Mutational analysis of a minibinder against a Pseudomonas virulence domain protein

The target was a bacterial virulence domain-containing protein from Pseudomonas, possibly a single domain of it. Its binding site combined leucine- and tryptophan-bearing hydrophobic patches with loops rich in charged and polar residues. All structures and changes in binding described here were computed, not measured.

Target sequence: MLNNELRKLLVGGDKAAGGLQIPVVEVPAGQAKDTVTLFLSGDGGWRDLDRDVAGEMAKIGYPVVGIDTLRYYWQHKSPEQSALDLAELMQHYRQKWGTKRFILTGYSFGADVLPAIYNRLEASEQQRVDAIILLAFARTGSFEIEVEGWLGNAGKEAATGPEMAKLPPEKVVCIFGEEEIDESGCTDKTAVGEAIKLPGGHHFDENYPKLAQRLVDVIEKRQAKDAAAQE

Starting binder sequence: MTMREILERVLETVLNNGGNGESDEALIDETFDELEENFMEKYDELRKHGRFRYSEREVRDMFRYMRDLFREVLEQFLKELQ

Modelled complex:
Amino acid sequence: MLNNELRKLLVGGDKAAGGLQIPVVEVPAGQAKDTVTLFLSGDGGWRDLDRDVAGEMAKIGYPVVGIDTLRYYWQHKSPEQSALDLAELMQHYRQKWGTKRFILTGYSFGADVLPAIYNRLEASEQQRVDAIILLAFARTGSFEIEVEGWLGNAGKEAATGPEMAKLPPEKVVCIFGEEEIDESGCTDKTAVGEAIKLPGGHHFDENYPKLAQRLVDVIEKRQAKDAAAQE
Amino acid sequence: MTMREILERVLETVLNNGGNGESDEALIDETFDELEENFMEKYDELRKHGRFRYSEREVRDMFRYMRDLFREVLEQFLKELQ
């Protein structure tokens, strides 16, 4: 059937490589830390901001596994199914790369789905996550790609605030463009964690080396906090 | 309109009007061209009122990516029928 062929192609026919249900783009680093960023793309797929920021992060030693949400959400995936698939992906990289810690990052569409996904991970998987970084986070989102989203409107399936409000504040960094201050999920009353305003709009100022360094700073701050708390 | 709905619409067009591989490929291209241009008319109208997540070039690149994925799906599907 067409649905089976589309699934095979969009996931990359990955049954022999561990049966992953999420289409990924690996962006390894030369001398990688044992921390991996799982980076959920915008609704245009793995391109532009997410691709460029991930490339810059890898150049400075922070490996990234990109998640192509255009391919993954080609049909509806419940938050529950999304969380099961993300957990499987985390287990895969624990084995493949020896990964010990995860950073969850979402851009635009990927940010909108991420809180609901995190909240449905098992406690053991949540404990492996050091930070949740939301880039260009909106107040509504969908668990399915609609091409009308390319016109600039967030998905309308669900409000993001109830799930955002449940996130552990100490792990959350919510980054929004100044032009989006009145519509950002980061400025909503349900928002938790640290909010960072940057110049620009949905792509910030497009200085992706600088944005990548900001994400690395966020990661290092959270990991330093964890080390201090364990002493 | 979901990516799935777009793919199903293109497939219906091909199956209802197709008779050979060159005809199928032309029907796919014509259908995607029409969908893209209808979308770009809406895009152009909305940009008069502000709010742009993506440039015109980025939107056209996203349509190209989607079209290329669908061609691969159709090719795979046709192989399995043989």

The 82-residue binder had three helices. Its first helix met target Leu6 and Trp74, its second covered target Val147, Trp150 and Leu151, and its third ran from target Arg47 to the target's N-terminal helix. Each variant was built on and compared with the current lead, initially this starting design.

Met1Tyr with Tyr54Leu was predicted to destabilize the complex severely. The backbone of binder Met1 had hydrogen-bonded to target Val147 and Glu148, while binder Tyr54 had bonded to target Asp43 and rested against Trp150. The variant could not be placed reliably on the target, so the damage could not be traced to either mutation. Both were discarded.

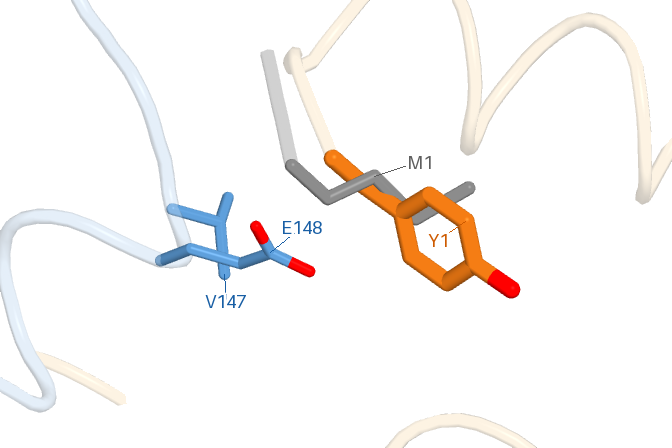
Met1Tyr beside target Val147 and Glu148, with the old side chain in gray, the new one in orange and target residues in blue. Here and below, any dashes link polar atoms that lie close in one sampled model; the text counts only contacts that most of the models share.

In the model, Arg51Tyr with Gln76Tyr appeared to leave the binder about as good at binding as before. Position 51 traded a marginal contact with target Glu183 for one with Leu151, and Tyr76 lay against target Glu5, which glutamine had only grazed. The starting design remained the lead.

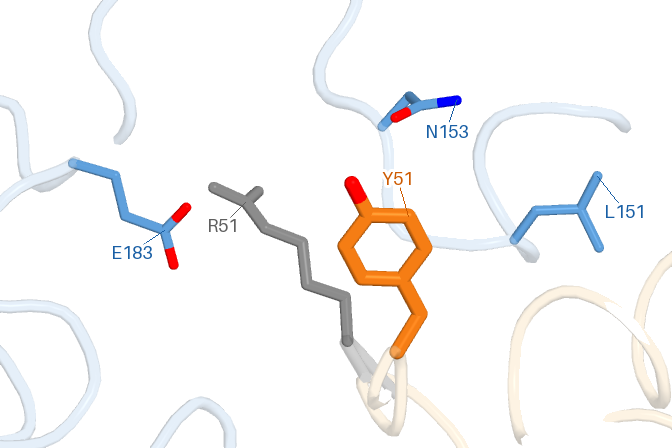
Arg51Tyr with target Leu151, Asn153 and Glu183.

Carrying Phe70Val and Gln76Glu, both in the third helix, the binder showed improved predicted binding and became the current lead. Neither new residue touched the target consistently, so direct contacts did not explain the gain. Elsewhere, binder Arg4 gained a hydrogen bond to target Asn3 and binder Met66 reached target Val147, suggesting an indirect effect on how the helices sat.

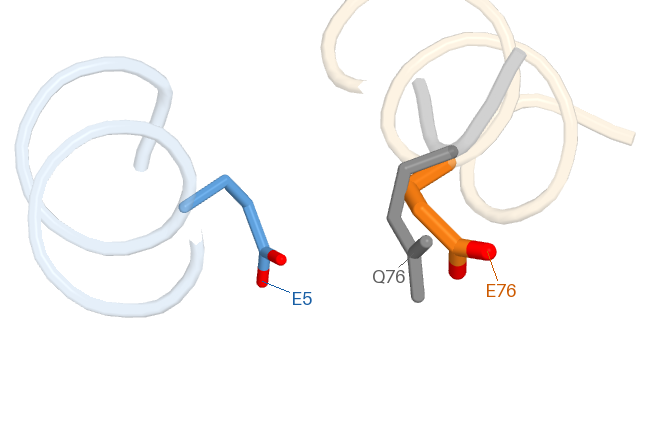
Gln76Glu with target Glu5.

For the variant with Met3Val, Phe39Val and Arg53Pro, the interface was predicted to bind worse, and the lead was kept. Val3 gave up target Leu70 but gained packing and a backbone hydrogen bond with Ile145. Val39 retained only target Leu151, whereas phenylalanine had also covered Val147 and Trp150. Pro53, lacking a side-chain donor, lost arginine's hydrogen bonds to target Ser108, Gly152 and His202. These losses plausibly outweighed the new contacts.

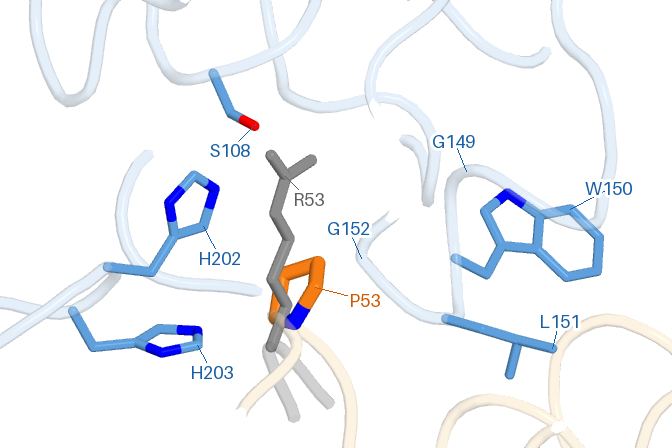
Arg53Pro with target Ser108, Trp150, Leu151, Gly152, His202 and His203.

Arg4Lys, Arg51Lys and Val73Ile left the computed stability of the complex essentially unchanged and were not retained. Lys4 lost hydrogen bonds to target Asn3 and Gln75 but kept its backbone bond to Trp74. Lys51 made no lasting contact, and the larger Ile73 extended its packing to target Leu10. All three preserved side-chain character, which may explain the neutral result.

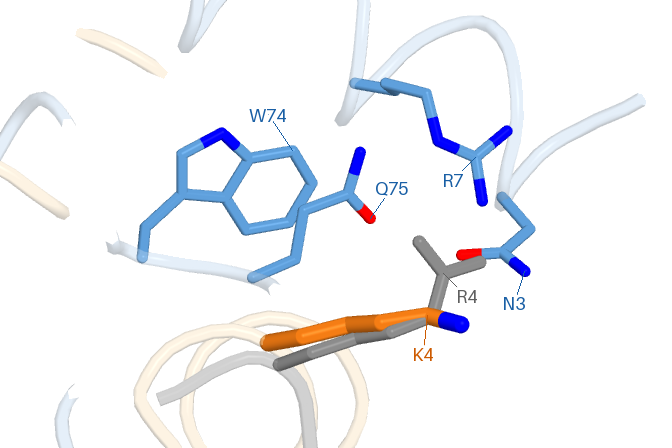
Arg4Lys with target Asn3, Arg7, Trp74 and Gln75.

Met3Val with Tyr65Asn appeared in the model to make the binder better at binding, and both were carried forward. Val3 again packed against target Ile145 and bonded to its backbone. In the third helix, Tyr65 had bonded to target Asp68 and leaned on Leu70 and Arg71; the smaller asparagine instead bonded to the backbone of target Gly44. The binder shifted on the target, bringing its Leu7 onto target Trp74 and its Arg53 into a salt bridge with target Glu180. The benefit may have come from this repositioning as a whole.

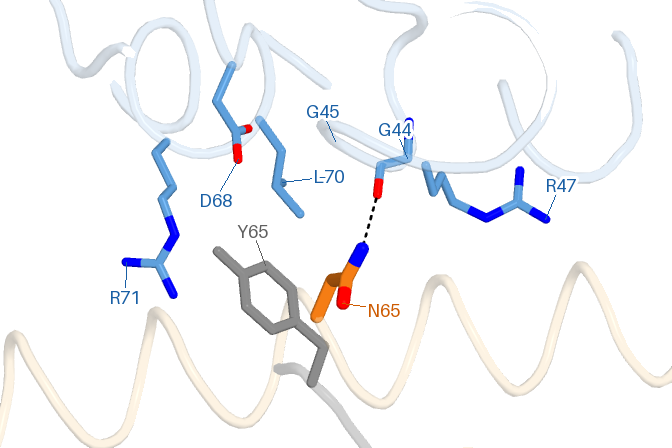
Tyr65Asn with target Gly44, Arg47, Asp68, Leu70 and Arg71.

With Arg51Lys, Arg53Pro and Glu80Ala, the binder was greatly impaired in predicted binding, and the current lead stood. The binder's loop arginines 51 and 53 had formed salt bridges with target Glu179 and Glu180, and both bridges disappeared, as did the hydrogen bond to target Gly152. Binder Glu80 had only brushed target Leu9, so the loop was the likelier source of the loss, although binder Val3 also left target Ile145.

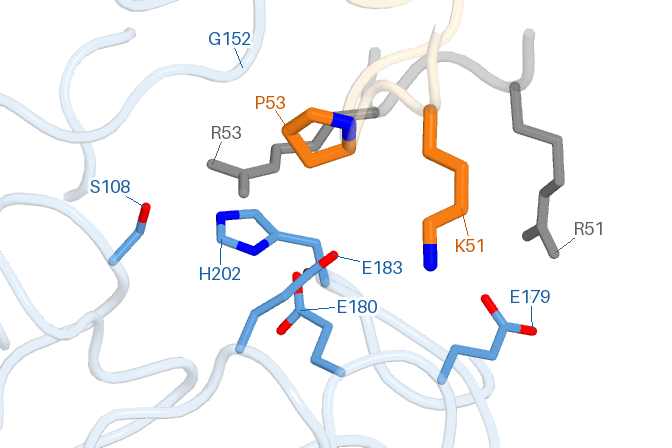
Arg53Pro and Arg51Lys with target Gly152, Glu179, Glu180 and His202.

The interface of the Phe52Ile and Asn65Asp variant was expected to bind worse, and neither mutation was kept. Ile52 lost the contact that phenylalanine had made with target Leu151. Asp65 formed a salt bridge with target Arg47 but gave up the bond to the Gly44 backbone, perhaps because aspartate lacks asparagine's amide donor. An added charge pair thus did not guarantee a better design.

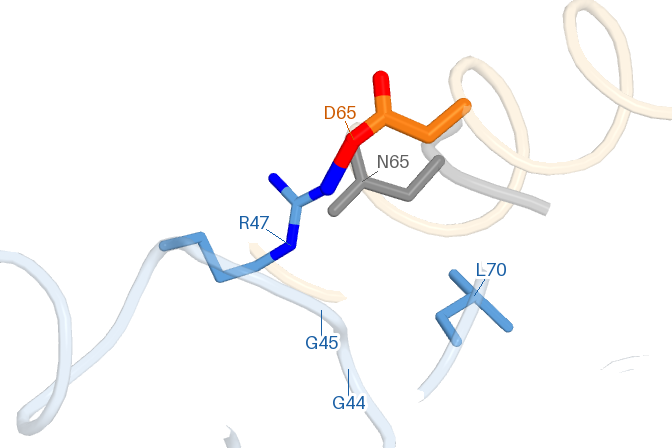
Asn65Asp with target Gly44, Gly45, Arg47 and Leu70.

Arg51Lys, Phe52Leu and Glu58Asp together stabilized the modelled complex, giving a new lead. Lys51 kept the salt bridge to target Glu179, while Leu52 only skimmed target Leu151. The shorter Asp58 still paired with target Arg47 and stayed near the like-charged Asp48, but lost a hydrogen bond to target His203. Binder Glu8 newly touched target Leu10, yet the contacts offered no clear reason for the gain.

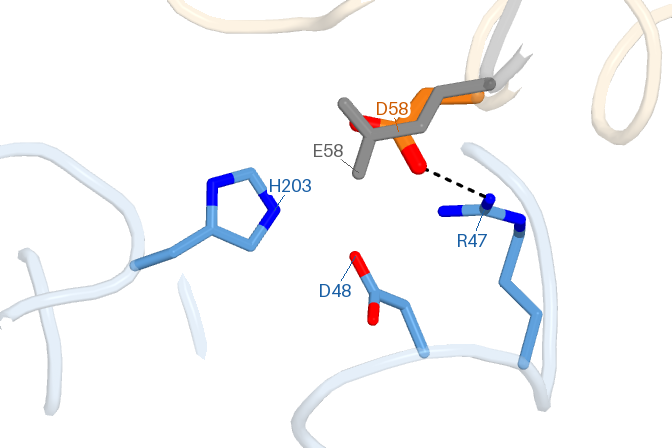
Glu58Asp with target Arg47, Asp48 and His203.

In the model, Leu11Glu with Leu46Ala appeared to leave the binder worse at binding, so the pair was dropped. Glu11 gained a hydrogen bond to the backbone of target Asn3, but Ala46 no longer reached target Leu151. Backbone bonds from binder Val3 and Arg4 to target Ile145 and Trp74 also vanished. The new polar contact apparently did not offset these losses.

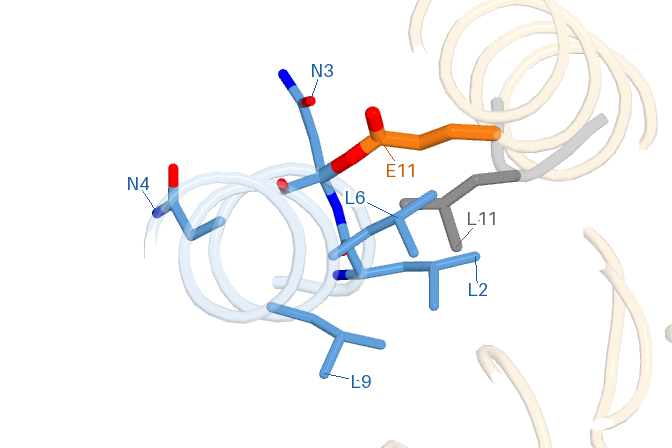
Leu11Glu with target Leu2, Asn3, Asn4, Leu6 and Leu9.

Carrying Gly21Pro, Leu69Val and Leu74Val, the binder improved in predicted binding and replaced the current lead. Leu69 had touched target Leu70, Arg71 and Trp74, whereas valine touched only Arg71. The smaller residue may have made room for the first helix, where Val3, Arg4 and Leu7 gained contacts with target Leu70, Gln75 and Leu6, respectively. Binder positions 21 and 74 had no stable target contact before or after, so any contribution from them was presumably indirect.

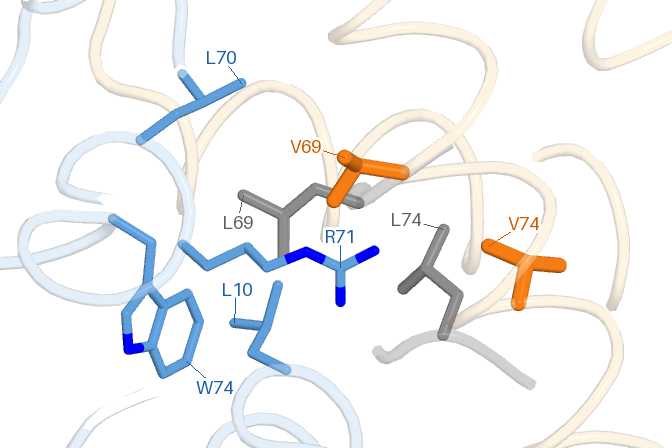
Leu69Val and Leu74Val with target Leu10, Leu70, Arg71 and Trp74.

For the Val3Ile, Glu8Leu and Tyr54Trp variant, the computed interface bound much as before, and the lead did not change. Ile3 met the same target residues as valine, and Leu8 stayed at the margin. Trp54 lost tyrosine's hydrogen bond to target Ser108 but kept the packing against Trp150, His202 and His203 and added target Tyr107, suggesting that either aromatic ring could serve here.

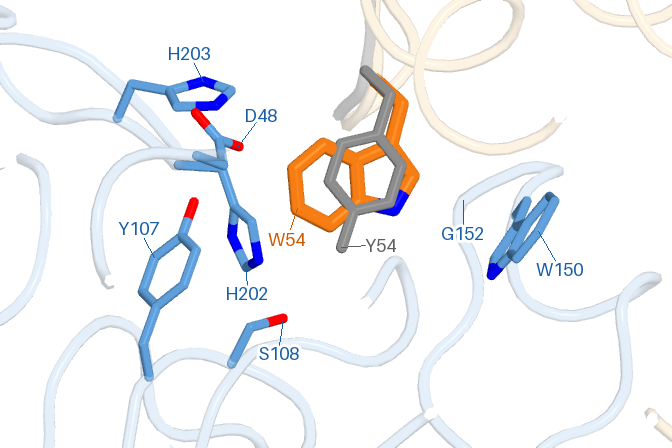
Tyr54Trp with target Tyr107, Ser108, Trp150, His202 and His203.

Leu7Met, Glu72Lys and Phe77Leu were predicted to destabilize the complex and were set aside. Met7 touched target Leu10 in place of Leu6 and Trp74. The charge reversal at binder position 72 removed a salt bridge with target Arg71, and Leu77 reached only target Leu9, where phenylalanine had also covered Leu2 and Glu5. Any of these losses could have contributed.

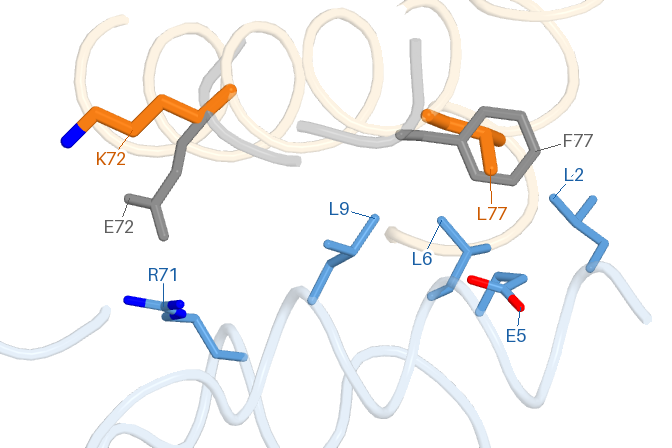
Phe77Leu and Glu72Lys with target Leu2, Glu5, Leu9 and Arg71.

Phe39Leu with Val69Glu appeared in the model to make the binder far worse at binding, and the current lead was retained. Leu39 still contacted target Val147, Trp150 and Leu151. Glu69, however, replaced packing against target Arg71 with a negative charge close to target Asp68. Repulsion was a plausible cause, although its effect was not separated from the loss of the ring at binder position 39.

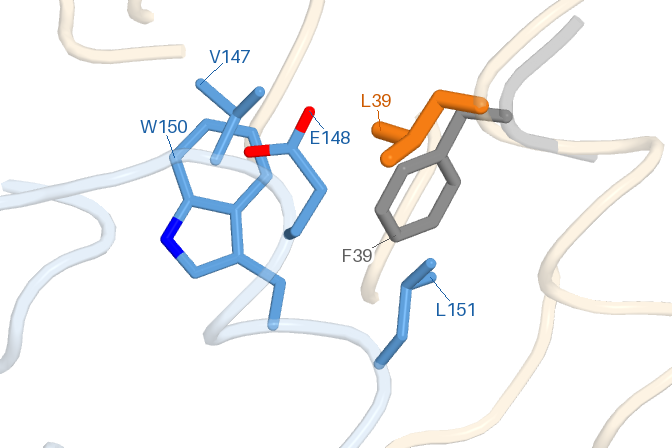
Phe39Leu with target Val147, Glu148, Trp150 and Leu151.

With Met1Ile, Arg4Trp and Asp61Glu, the binder was impaired in predicted binding and was not advanced. Ile1 kept the backbone bonds to target Val147 and Glu148, and Glu61 kept the salt bridge to target Arg47. The bulky Trp4 spread onto target Asn3, Leu6 and Leu10 but lost its backbone bond to Trp74. Binder Val3 gained backbone bonds, yet it and Met66 both left target Leu70. These mixed changes did not single out a cause.

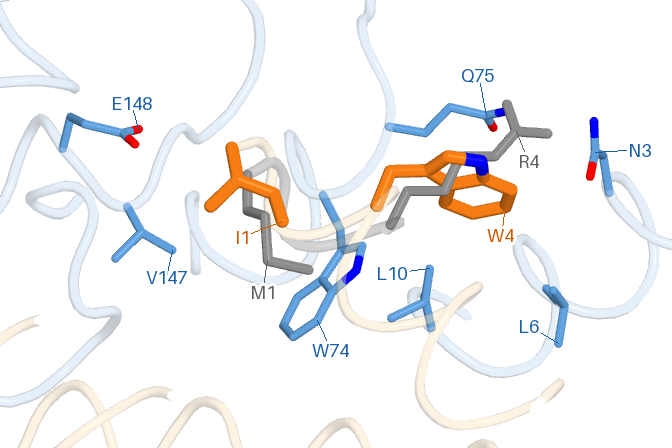
Arg4Trp and Met1Ile with target Asn3, Leu6, Leu10, Trp74, Val147 and Glu148.

For Glu76Tyr with Phe77Tyr, the interface was predicted to bind worse, and the lead stood. Tyr76 lay against target Leu9 as glutamate had, while Tyr77 kept target Leu2 but lost Glu5 and Leu9. Tyrosine at binder position 76 had been tolerated in an earlier design, hinting that the added hydroxyl at 77 suited this leucine-rich surface poorly.

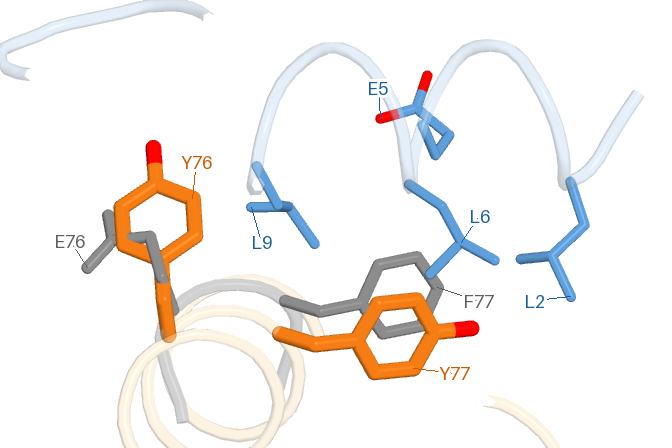
Phe77Tyr and Glu76Tyr with target Leu2, Glu5, Leu6 and Leu9.

The best design overall carried Met3Val, Gly21Pro, Arg51Lys, Phe52Leu, Glu58Asp, Tyr65Asn, Leu69Val, Phe70Val, Leu74Val and Gln76Glu. It was predicted to bind far better than the starting design, and its interface was modelled with confidence.

Final binder sequence: MTVREILERVLETVLNNGGNPESDEALIDETFDELEENFMEKYDELRKHGKLRYSERDVRDMFRNMRDVVREVVEEFLKELQ

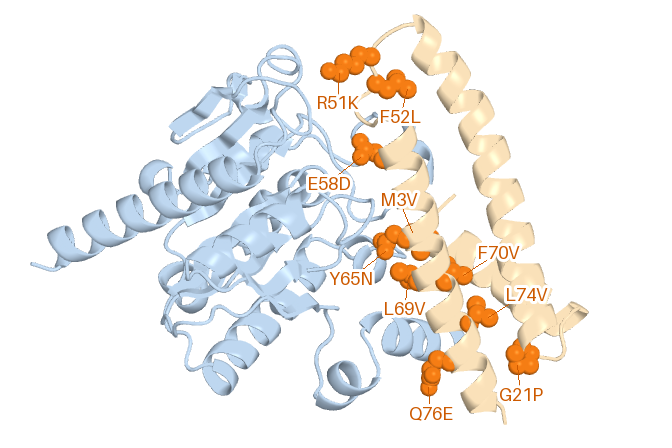
The final complex, with the target in pale blue, the binder in pale orange and side chains that differ from the start as orange spheres.

Because mutations were always combined, the preferences at single positions remained inferences. The predictions favored hydrophobic cover of target Val147, Trp150 and Leu151, supplied by binder Phe39, Tyr43, Leu46, Met62, Phe63 and Met66 and an aromatic residue at 54. Around target Leu70, Arg71 and Trp74 they favored compact branched side chains at binder positions 3 and 69, and along the target's N-terminal helix, binder Leu7, Val73 and Phe77. The favored polar contacts joined the backbones of binder residues 1 and 4 to target Val147 and Trp74, binder Arg53 to target Gly152, and binder Asn65 to target Gly44. Complementary charges completed the interface, with a basic residue at 51 facing target Glu179, acids at 58 and 61 facing target Arg47, and Glu72 facing target Arg71.

The predictions disfavored binders that put proline at 53, an acid at 69 or lysine at 72, that shrank the hydrophobic residues at 39, 46 or 54, or that replaced Met1 or Phe77. No variant introducing a new tyrosine or tryptophan improved on its lead, so the models favored a close fit with matched charges over added bulk.